# Side-chain changes in a nanobody against a phage ABA sandwich protein

The target was a phage ABA sandwich domain-containing protein from Paenibacillus.

Target sequence: MTREEILSREDILRMKPGRELDAKVALAVMGFKEITVVGSHYFTDPIDTSLKSYSSDISAAWEVVEKMRTKHKQYITIIDNPHLSYDVRFSEDKSAAFVRLSSLPHAICRAALLAVMDKEAEA

Starting nanobody (VHH), numbered sequentially along the chain: QVQLVESGGGLVRTGGSLRLSCAASGSLSNFKSLKWYRQAPGLQREWIATIDRDGKIDYASSVEGRFTGSRENEETVYLYLNNLEPEDTAVYYCEVTMRRWNISYWGQGTQVTVSS

A model of the two together, with the target as the first chain:
């Protein structure tokens, strides 16, 4: 893992739910090729398709779960904790560390990005 | 959230000069390159210049010798427009692409009008 890649991973670990996280999920997980931003509006390919709110809308976040399963062969584990937190991981072999956050869509997106980036670093 | 704001446009006479700026809400060191485009009414958007991370600048032949770009700091890039002619009338846009991610950010544009 290069110094540049390490800094990018640290950036992901600090990302809040929002359009920048959504854009990176679209590119790294969902298979979109580019994101175009005009002002506050985010678009995926094909042209004029609005970027989904993966990190804040659970229906959109579940599309991430499905893509992780089918394309990336990474399987979700979710633990619902009594203190308004969720532990989420994606793993092939149940060995990955959990991401713990209070928002489930956020936790799904962060865990998915980390899993994809960790797999890329190992290759 | 990264936002780009162009400014410095206006009305100028033929032969005049303007300085356009592109201000980013975050550091430009995370960008692969910054590009300038313009679009006149009824025409396709035209590439004008590219400023890469090393400060190297490439220009379209239509503006080479008259326009000069520069990176002034981590958040601001300028485009100096000299010897302006009526055909330079257009909305001018800046665009940046993230280094790691294929995310392109566009400003809303700044109008340049060159009167005869």
């Amino acid at each position: 893992m290069t110094r540049e890649e390490i800094l990018s991973r640290e950036d992901i670990l600090r990302m809040k739910p929002g359009r920048e996280l959504d854009a990176k999920v679209a590119l790294a997980v969902m298979g979109f090729k580019e994101i175009t931003v005009v002002g506050s509006h985010y678009f995926t390919d094909p042209i004029d398709t609005s970027l989904k709110s993966y990190s804040s809308d659970i229906s959109a976040a579940w599309e991430v779960v499905e893509k992780m399963r089918t394309k990336h062969k990474q399987y979700i584990t979710i633990i619902d904790n009594p203190h308004l937190s969720y532990d989420v991981r994606f793993s092939e072999d149940k060995s990955a560390a959990f991401v713990r956050l209070s928002s489930l869509p956020h936790a799904i997106c962060r865990a998915a990005l980390l899993a994809v980036m960790d797999k890329e670093a190992e290759a | 959230q990264v936002q780009l704001v162009e400014s410095g446009g206006g009305l100028v006479r033929t032969g005049g000069s303007l300085r356009l700026s592109c201000a980013a809400s975050g550091s430009l060191s995370n960008f692969k390159s910054l590009k300038w485009y313009r679009q006149a009414p009824g025409l396709q958007r035209e590439w004008i210049a590219t400023i890469d991370r090393d400060g190297k600048i490439d220009y379209a032949s239509s503006v080479e010798g008259r326009f000069t770009g520069s990176r002034e700091n981590e958040e601001t890039v300028y485009l100096y427009l000299n010897n302006l002619e009526p055909e330079d009338t257009a909305v001018y846009y800046c665009e940046v692409t993230m280094r790691r991610w294929n995310i392109s950010y566009w400003g809303q544009g700044t109008q340049v009008t060159v009167s005869s």

All structures and outcomes here came from a structure prediction model rather than from measurement, and real binding may differ.

## CDR3 along the target's strand

The first design carried p.Ser104Asn in CDR3, a change predicted to be neutral. The nanobody's Ser104 formed backbone-to-backbone hydrogen bonds with target Ile35 and Val37, as neighboring strands do in a β-sheet. Asn104 kept these and added a hydrogen bond to target Glu34. The position seemed to work mainly through its backbone, and the extra bond may have gained little because polar groups on a surface already bond well with water. The starting sequence remained the working design.

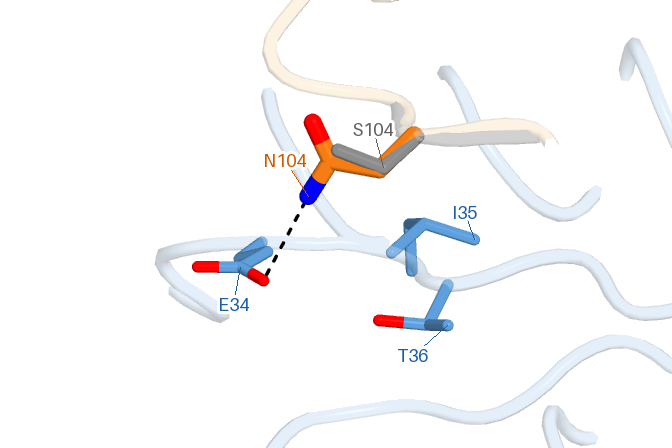
The p.Ser104Asn change near target Glu34, Ile35 and Thr36, with the old side chain in gray, the new one in orange and target residues in blue. Dashes in these pictures mark polar contacts in a single prediction; only those that persist from model to model count as bonds in the text.

With p.Ile103Lys, predicted binding was much weaker. The nanobody's Ile103 had rested against a nonpolar patch formed by target Ala23 and Leu27, in a helix, and Ile35, in the strand. The lysine design could not be placed on the target with confidence, so its contacts were unknown. A likely cause was the cost of bringing a charged amine out of water into such greasy surroundings. Ile103 was retained.

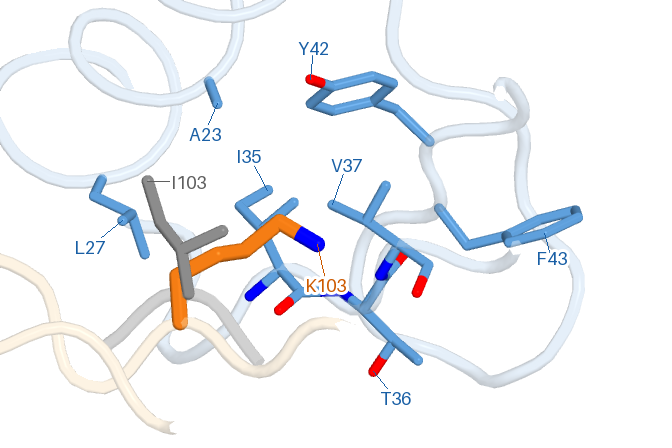
The p.Ile103Lys variant laid onto the earlier design's pose, near target Ala23, Leu27, Ile35 and Val37.

At the same position, p.Ile103Thr ranked far worse than the working design and yielded no reliable binding geometry. Threonine is branched like isoleucine and suits a strand, but it is shorter and carries a hydroxyl. Branching alone therefore seemed insufficient, and the patch at target Ala23, Leu27 and Ile35 probably needed the full hydrocarbon side chain. The change was dropped.

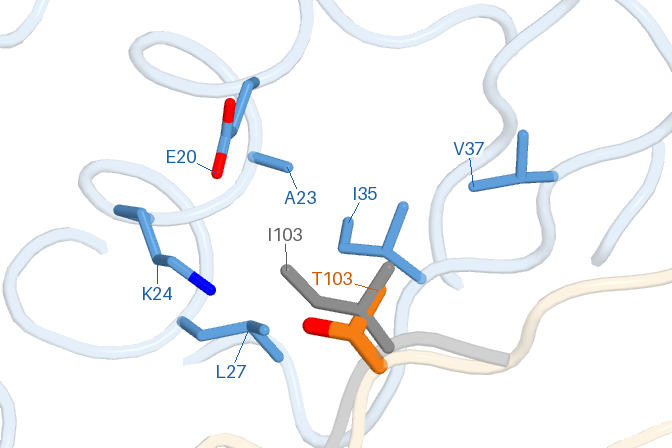
The p.Ile103Thr change with target Ala23, Lys24, Leu27, Ile35 and Val37.

## CDR2 and the middle of CDR3

In CDR2, p.Arg53Ser left the ranking about where it was. Neither the arginine nor the serine at this nanobody position held a steady contact with the target, which was consistent with a large change in size and charge having so little effect. The working design kept Arg53.

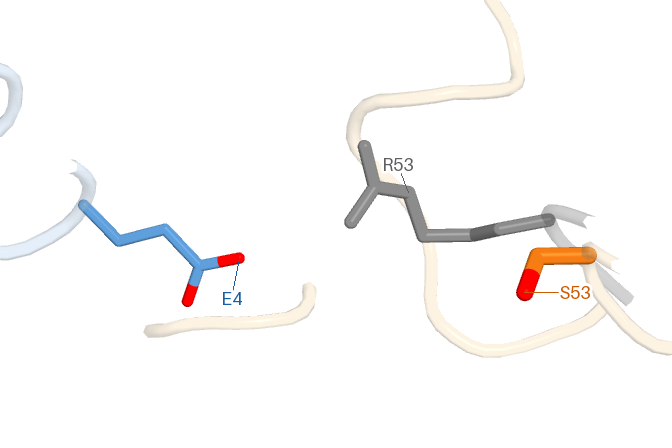
The p.Arg53Ser change, shown with target Glu4.

The design with p.Arg100Tyr, in CDR3, was a better predicted binder. The nanobody's Arg100 had only grazed target Ser8 and Met117, whereas Tyr100 lay against target Glu4 in a helix near the N-terminus. An aromatic ring offers a broad, rigid face to the carbon portion of a glutamate, and it may have settled there more easily than a long, flexible arginine could settle anywhere. This became the working design.

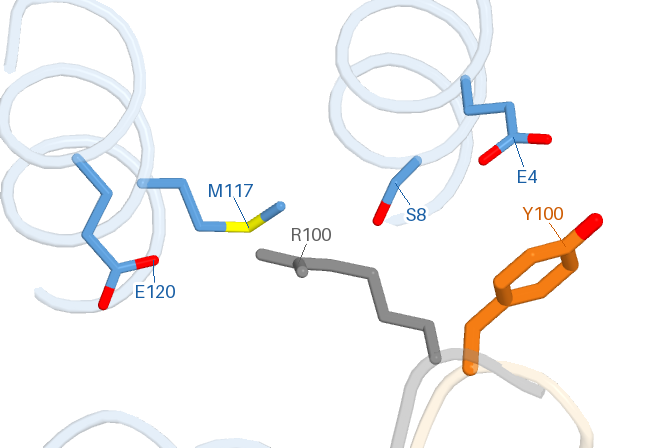
The p.Arg100Tyr change among target Glu4, Ser8, Met117 and Glu120.

Next, p.Asn102Trp was predicted to be strongly deleterious. The nanobody's Asn102 had hydrogen-bonded to the backbone of target Lys33, leaned against Glu34 and paired its own backbone with that of Ile35. With tryptophan, the model found no convincing arrangement of the complex. The bulky ring probably could not reproduce the small amide's fit against this target loop, and it may have disturbed the adjoining strand pairing. Asn102 stayed.

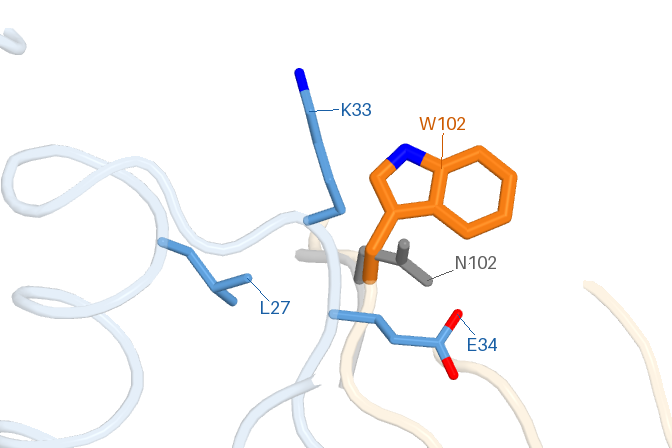
The p.Asn102Trp change beside target Leu27, Lys33 and Glu34.

Changing the next residue, p.Ile103Phe, gave a far poorer predicted binder. In the working design, the nanobody's Ile103 touched target Leu27 and Ile35. Phe103 touched these along with Ala23 and Lys24, and the nanobody's Trp106 gained contact with target Val38. The wider set of contacts did not explain the loss. One possibility was that the flat ring fitted between helix and strand less comfortably than a branched aliphatic chain, so that being hydrophobic was not enough. The change was discarded.

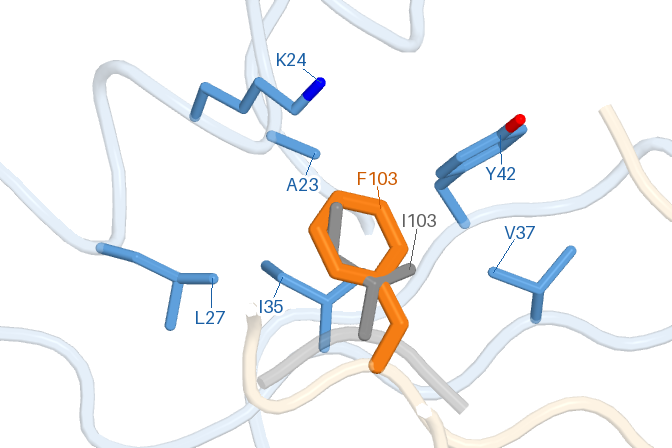
The p.Ile103Phe change surrounded by target Ala23, Lys24, Leu27, Ile35, Val37 and Tyr42.

## CDR1 and the start of CDR3

The CDR1 change p.Ser33Asn was predicted to be beneficial. Neither Ser33 nor Asn33 of the nanobody made a consistent contact with the target, so the interface offered no direct explanation. An effect on the nanobody's own loop conformation was conceivable but unproven. Asn33 joined Tyr100 in the working design.

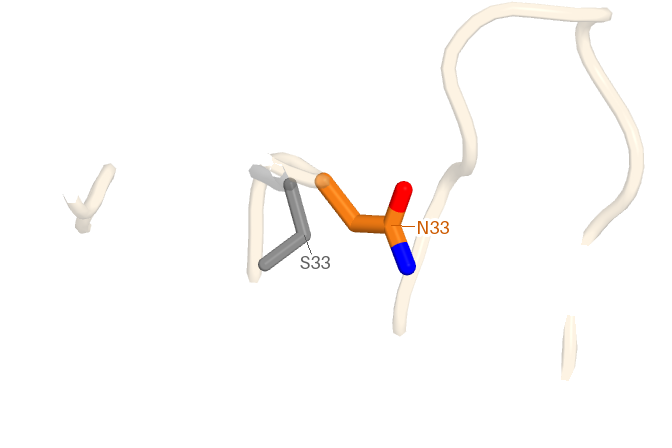
The p.Ser33Asn change, with no target residue close enough to be drawn.

Predicted binding was stronger with p.Arg99Lys in CDR3. The nanobody's Arg99 had touched target Glu4 in the starting design, but by this stage it had no stable contact, and Lys99 had none either. Elsewhere, the nanobody's framework residue Gln1 gained a hydrogen bond to target Tyr42. Since the change preserved the positive charge, the benefit may have come from a small adjustment of the loop or of the docking angle, though the contacts did not establish a cause. Lys99 was carried forward with Asn33 and Tyr100.

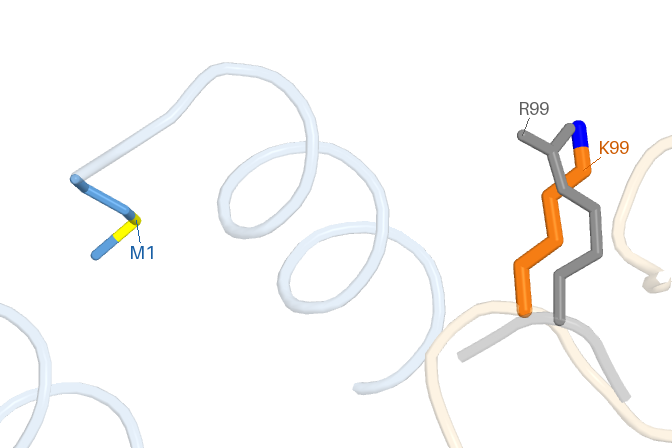
The p.Arg99Lys change, shown with target Met1.

## The aromatic side chains of CDR3

The design carrying p.Trp101Leu ranked far worse. The nanobody's Trp101 had spread across target Lys24, Leu27, Ala28 and Met117, a helical surface made of nonpolar side chains and the carbon stem of a lysine. Leu101 kept Lys24 and Leu27 but lost Ala28 and Met117, touching target Ile6 and Leu7 instead. The new contacts apparently could not make up for the broad coverage of the indole ring. Trp101 was kept.

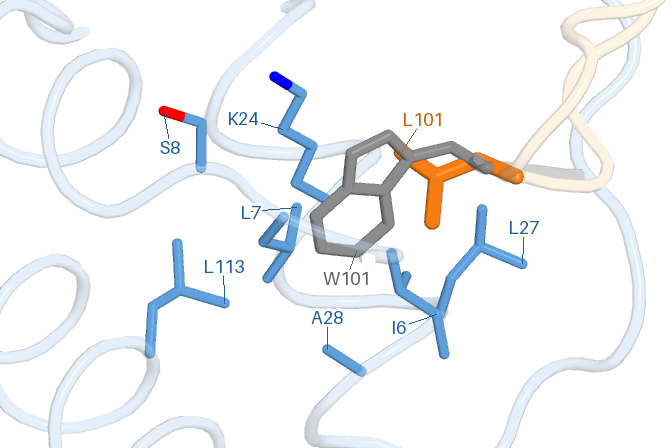
The p.Trp101Leu change among target Ile6, Leu7, Lys24, Leu27, Ala28 and Leu113.

With p.Trp101Phe, the design was a poorer predicted binder, although the drop was smaller than with leucine. The nanobody's Phe101 still met target Lys24 and Leu27 but did not reach Ala28 or Met117. Taken together, these designs suggested that a flat aromatic face helped here and that tryptophan's larger ring system was needed to span the site. The working design was unchanged.

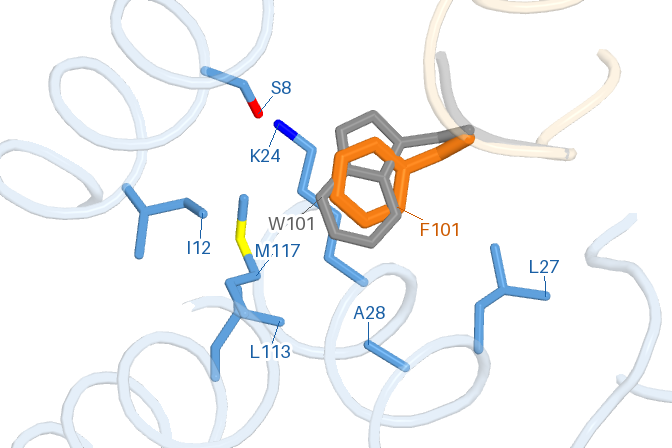
The p.Trp101Phe change with target Lys24, Leu27, Ala28, Leu113 and Met117.

Removing a hydroxyl with p.Tyr105Phe made no appreciable difference to predicted binding. Both rings at this nanobody position lay against target Val37, although the nanobody's Tyr100 lost its packing against target Glu4 in the new design. Tyr105 had hydrogen-bonded to target Glu20 at the start, but that bond was already absent from the working design. The ring therefore seemed to be the useful part of the residue. With no gain, Tyr105 remained.

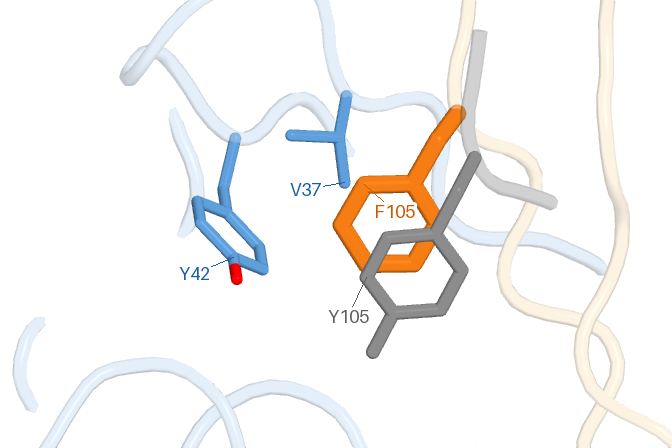
The p.Tyr105Phe change next to target Val37 and Tyr42.

The equivalent change p.Tyr100Phe was predicted to be neutral. In the working design, the nanobody's Tyr100 both lay against target Glu4 and hydrogen-bonded to it. Phe100 only brushed Glu4, while the nanobody's Trp101 picked up a contact with target Leu113. The hydrogen bond thus appeared dispensable, unless the new contact offset its loss. The earlier gain at position 100 may have owed more to having a ring, or to losing the arginine, than to any specific tie with Glu4. Tyr100 was retained.

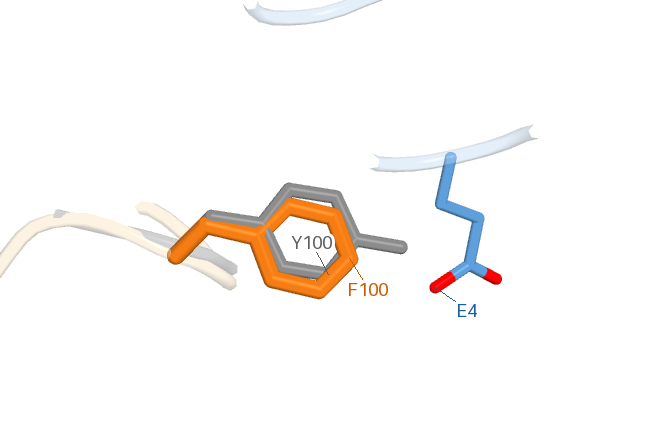
The p.Tyr100Phe change beside target Glu4.

## The CDR3 strand and CDR2

Predicted binding was far weaker with p.Ile103Gln. The nanobody's Ile103 had nestled against target Ala23, Leu27 and Ile35, and the glutamine design had no dependable pose from which to read contacts. Glutamine is uncharged and long enough to reach the patch, but its amide would probably have found few hydrogen-bond partners there. Alongside lysine, threonine and phenylalanine, this pointed to a site that selected for both nonpolar character and shape. Ile103 stayed in place.

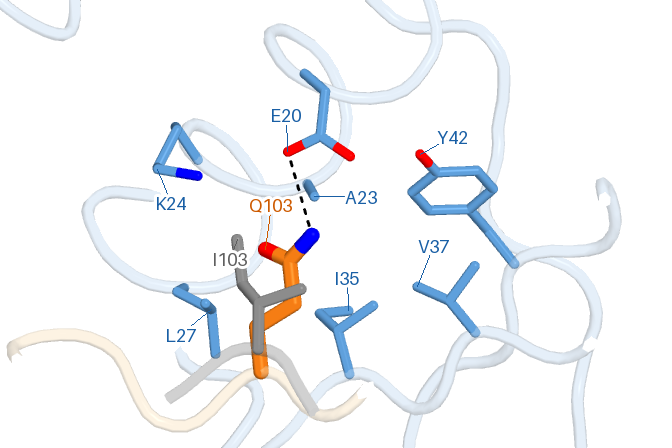
The p.Ile103Gln change among target Ala23, Lys24, Leu27, Ile35 and Val37.

The CDR2 design p.Lys56Arg ranked about level with the working design. The change preserved a positive charge at a nanobody position where neither side chain engaged the target in any lasting way, so there was little at the interface for it to alter. It was not adopted.

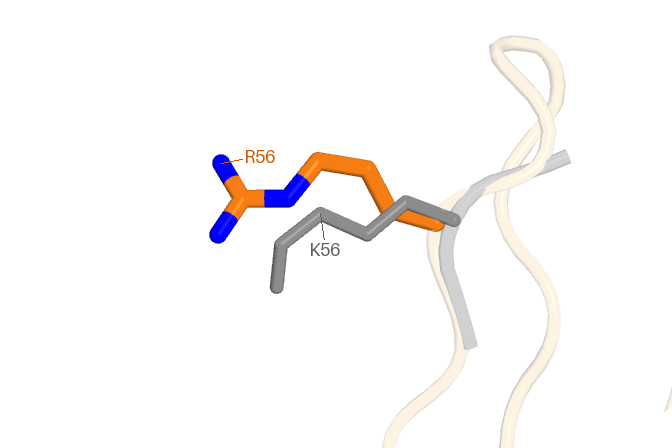
The p.Lys56Arg change, with no target residue near enough to appear.

In CDR3, p.Tyr105Glu was predicted to be highly deleterious. The nanobody's Tyr105 had covered target Val37, and with glutamate the model could not settle on a trustworthy complex. The change removed the ring and would have put a negative charge beside a nonpolar valine, possibly also within repelling distance of target Glu20. Because phenylalanine had been tolerated, the missing hydroxyl was an unlikely cause. The working design kept Tyr105.

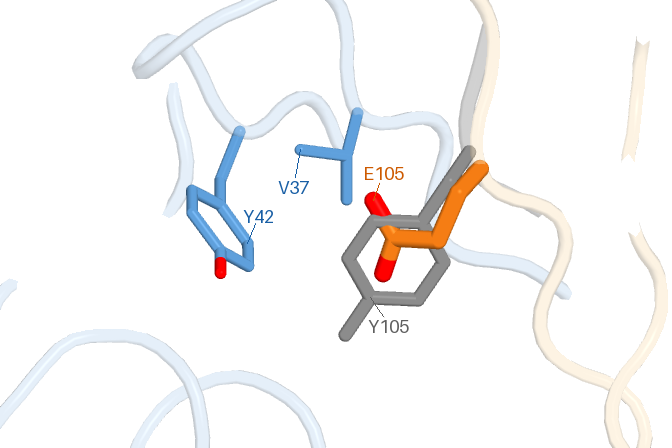
The p.Tyr105Glu variant laid onto the earlier design's pose, near target Val37 and Tyr42.

## The resulting nanobody and what the target wants

The best design overall combined p.Ser33Asn, p.Arg99Lys and p.Arg100Tyr. It ranked far better than the starting nanobody, and its interface was predicted with confidence.

Final sequence: QVQLVESGGGLVRTGGSLRLSCAASGSLSNFKNLKWYRQAPGLQREWIATIDRDGKIDYASSVEGRFTGSRENEETVYLYLNNLEPEDTAVYYCEVTMKYWNISYWGQGTQVTVSS

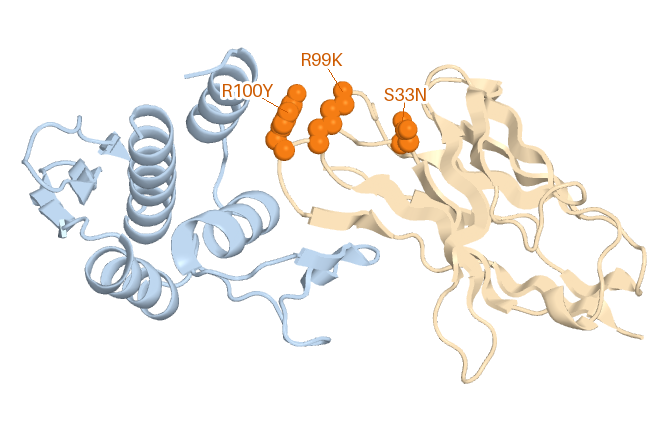
The whole final complex, with the target in pale blue, the nanobody in pale orange and the side chains that differ from the start as orange spheres.

The predictions favored a binder whose CDR3 ran along the target's strand, with the backbones of nanobody Asn102, Ser104 and Trp106 bonded to target Ile35 and Val37. Around that pairing, they favored tryptophan at nanobody position 101 to span target Lys24, Leu27, Ala28 and Met117, and isoleucine at 103 to fit against Ala23, Leu27 and Ile35. They also favored the small, polar asparagine at 102 beside target Lys33 and Glu34, and an aromatic ring at 105 over Val37.

There was more freedom at the edges. Nanobody position 100, near target Glu4, did better with tyrosine than with arginine, and phenylalanine served about as well. Position 104 accepted serine or asparagine, and the CDR2 changes at 53 and 56 mattered little. Asn33 and Lys99 of the nanobody were preferred for reasons their contacts did not reveal.

The predictions argued against a smaller side chain at nanobody position 101, a bulky ring at 102, a polar, charged or aromatic residue at 103, and an acidic residue at 105. Extra contacts alone did not ensure stronger predicted binding, and the favored designs were those that preserved the close fit of the CDR3 core.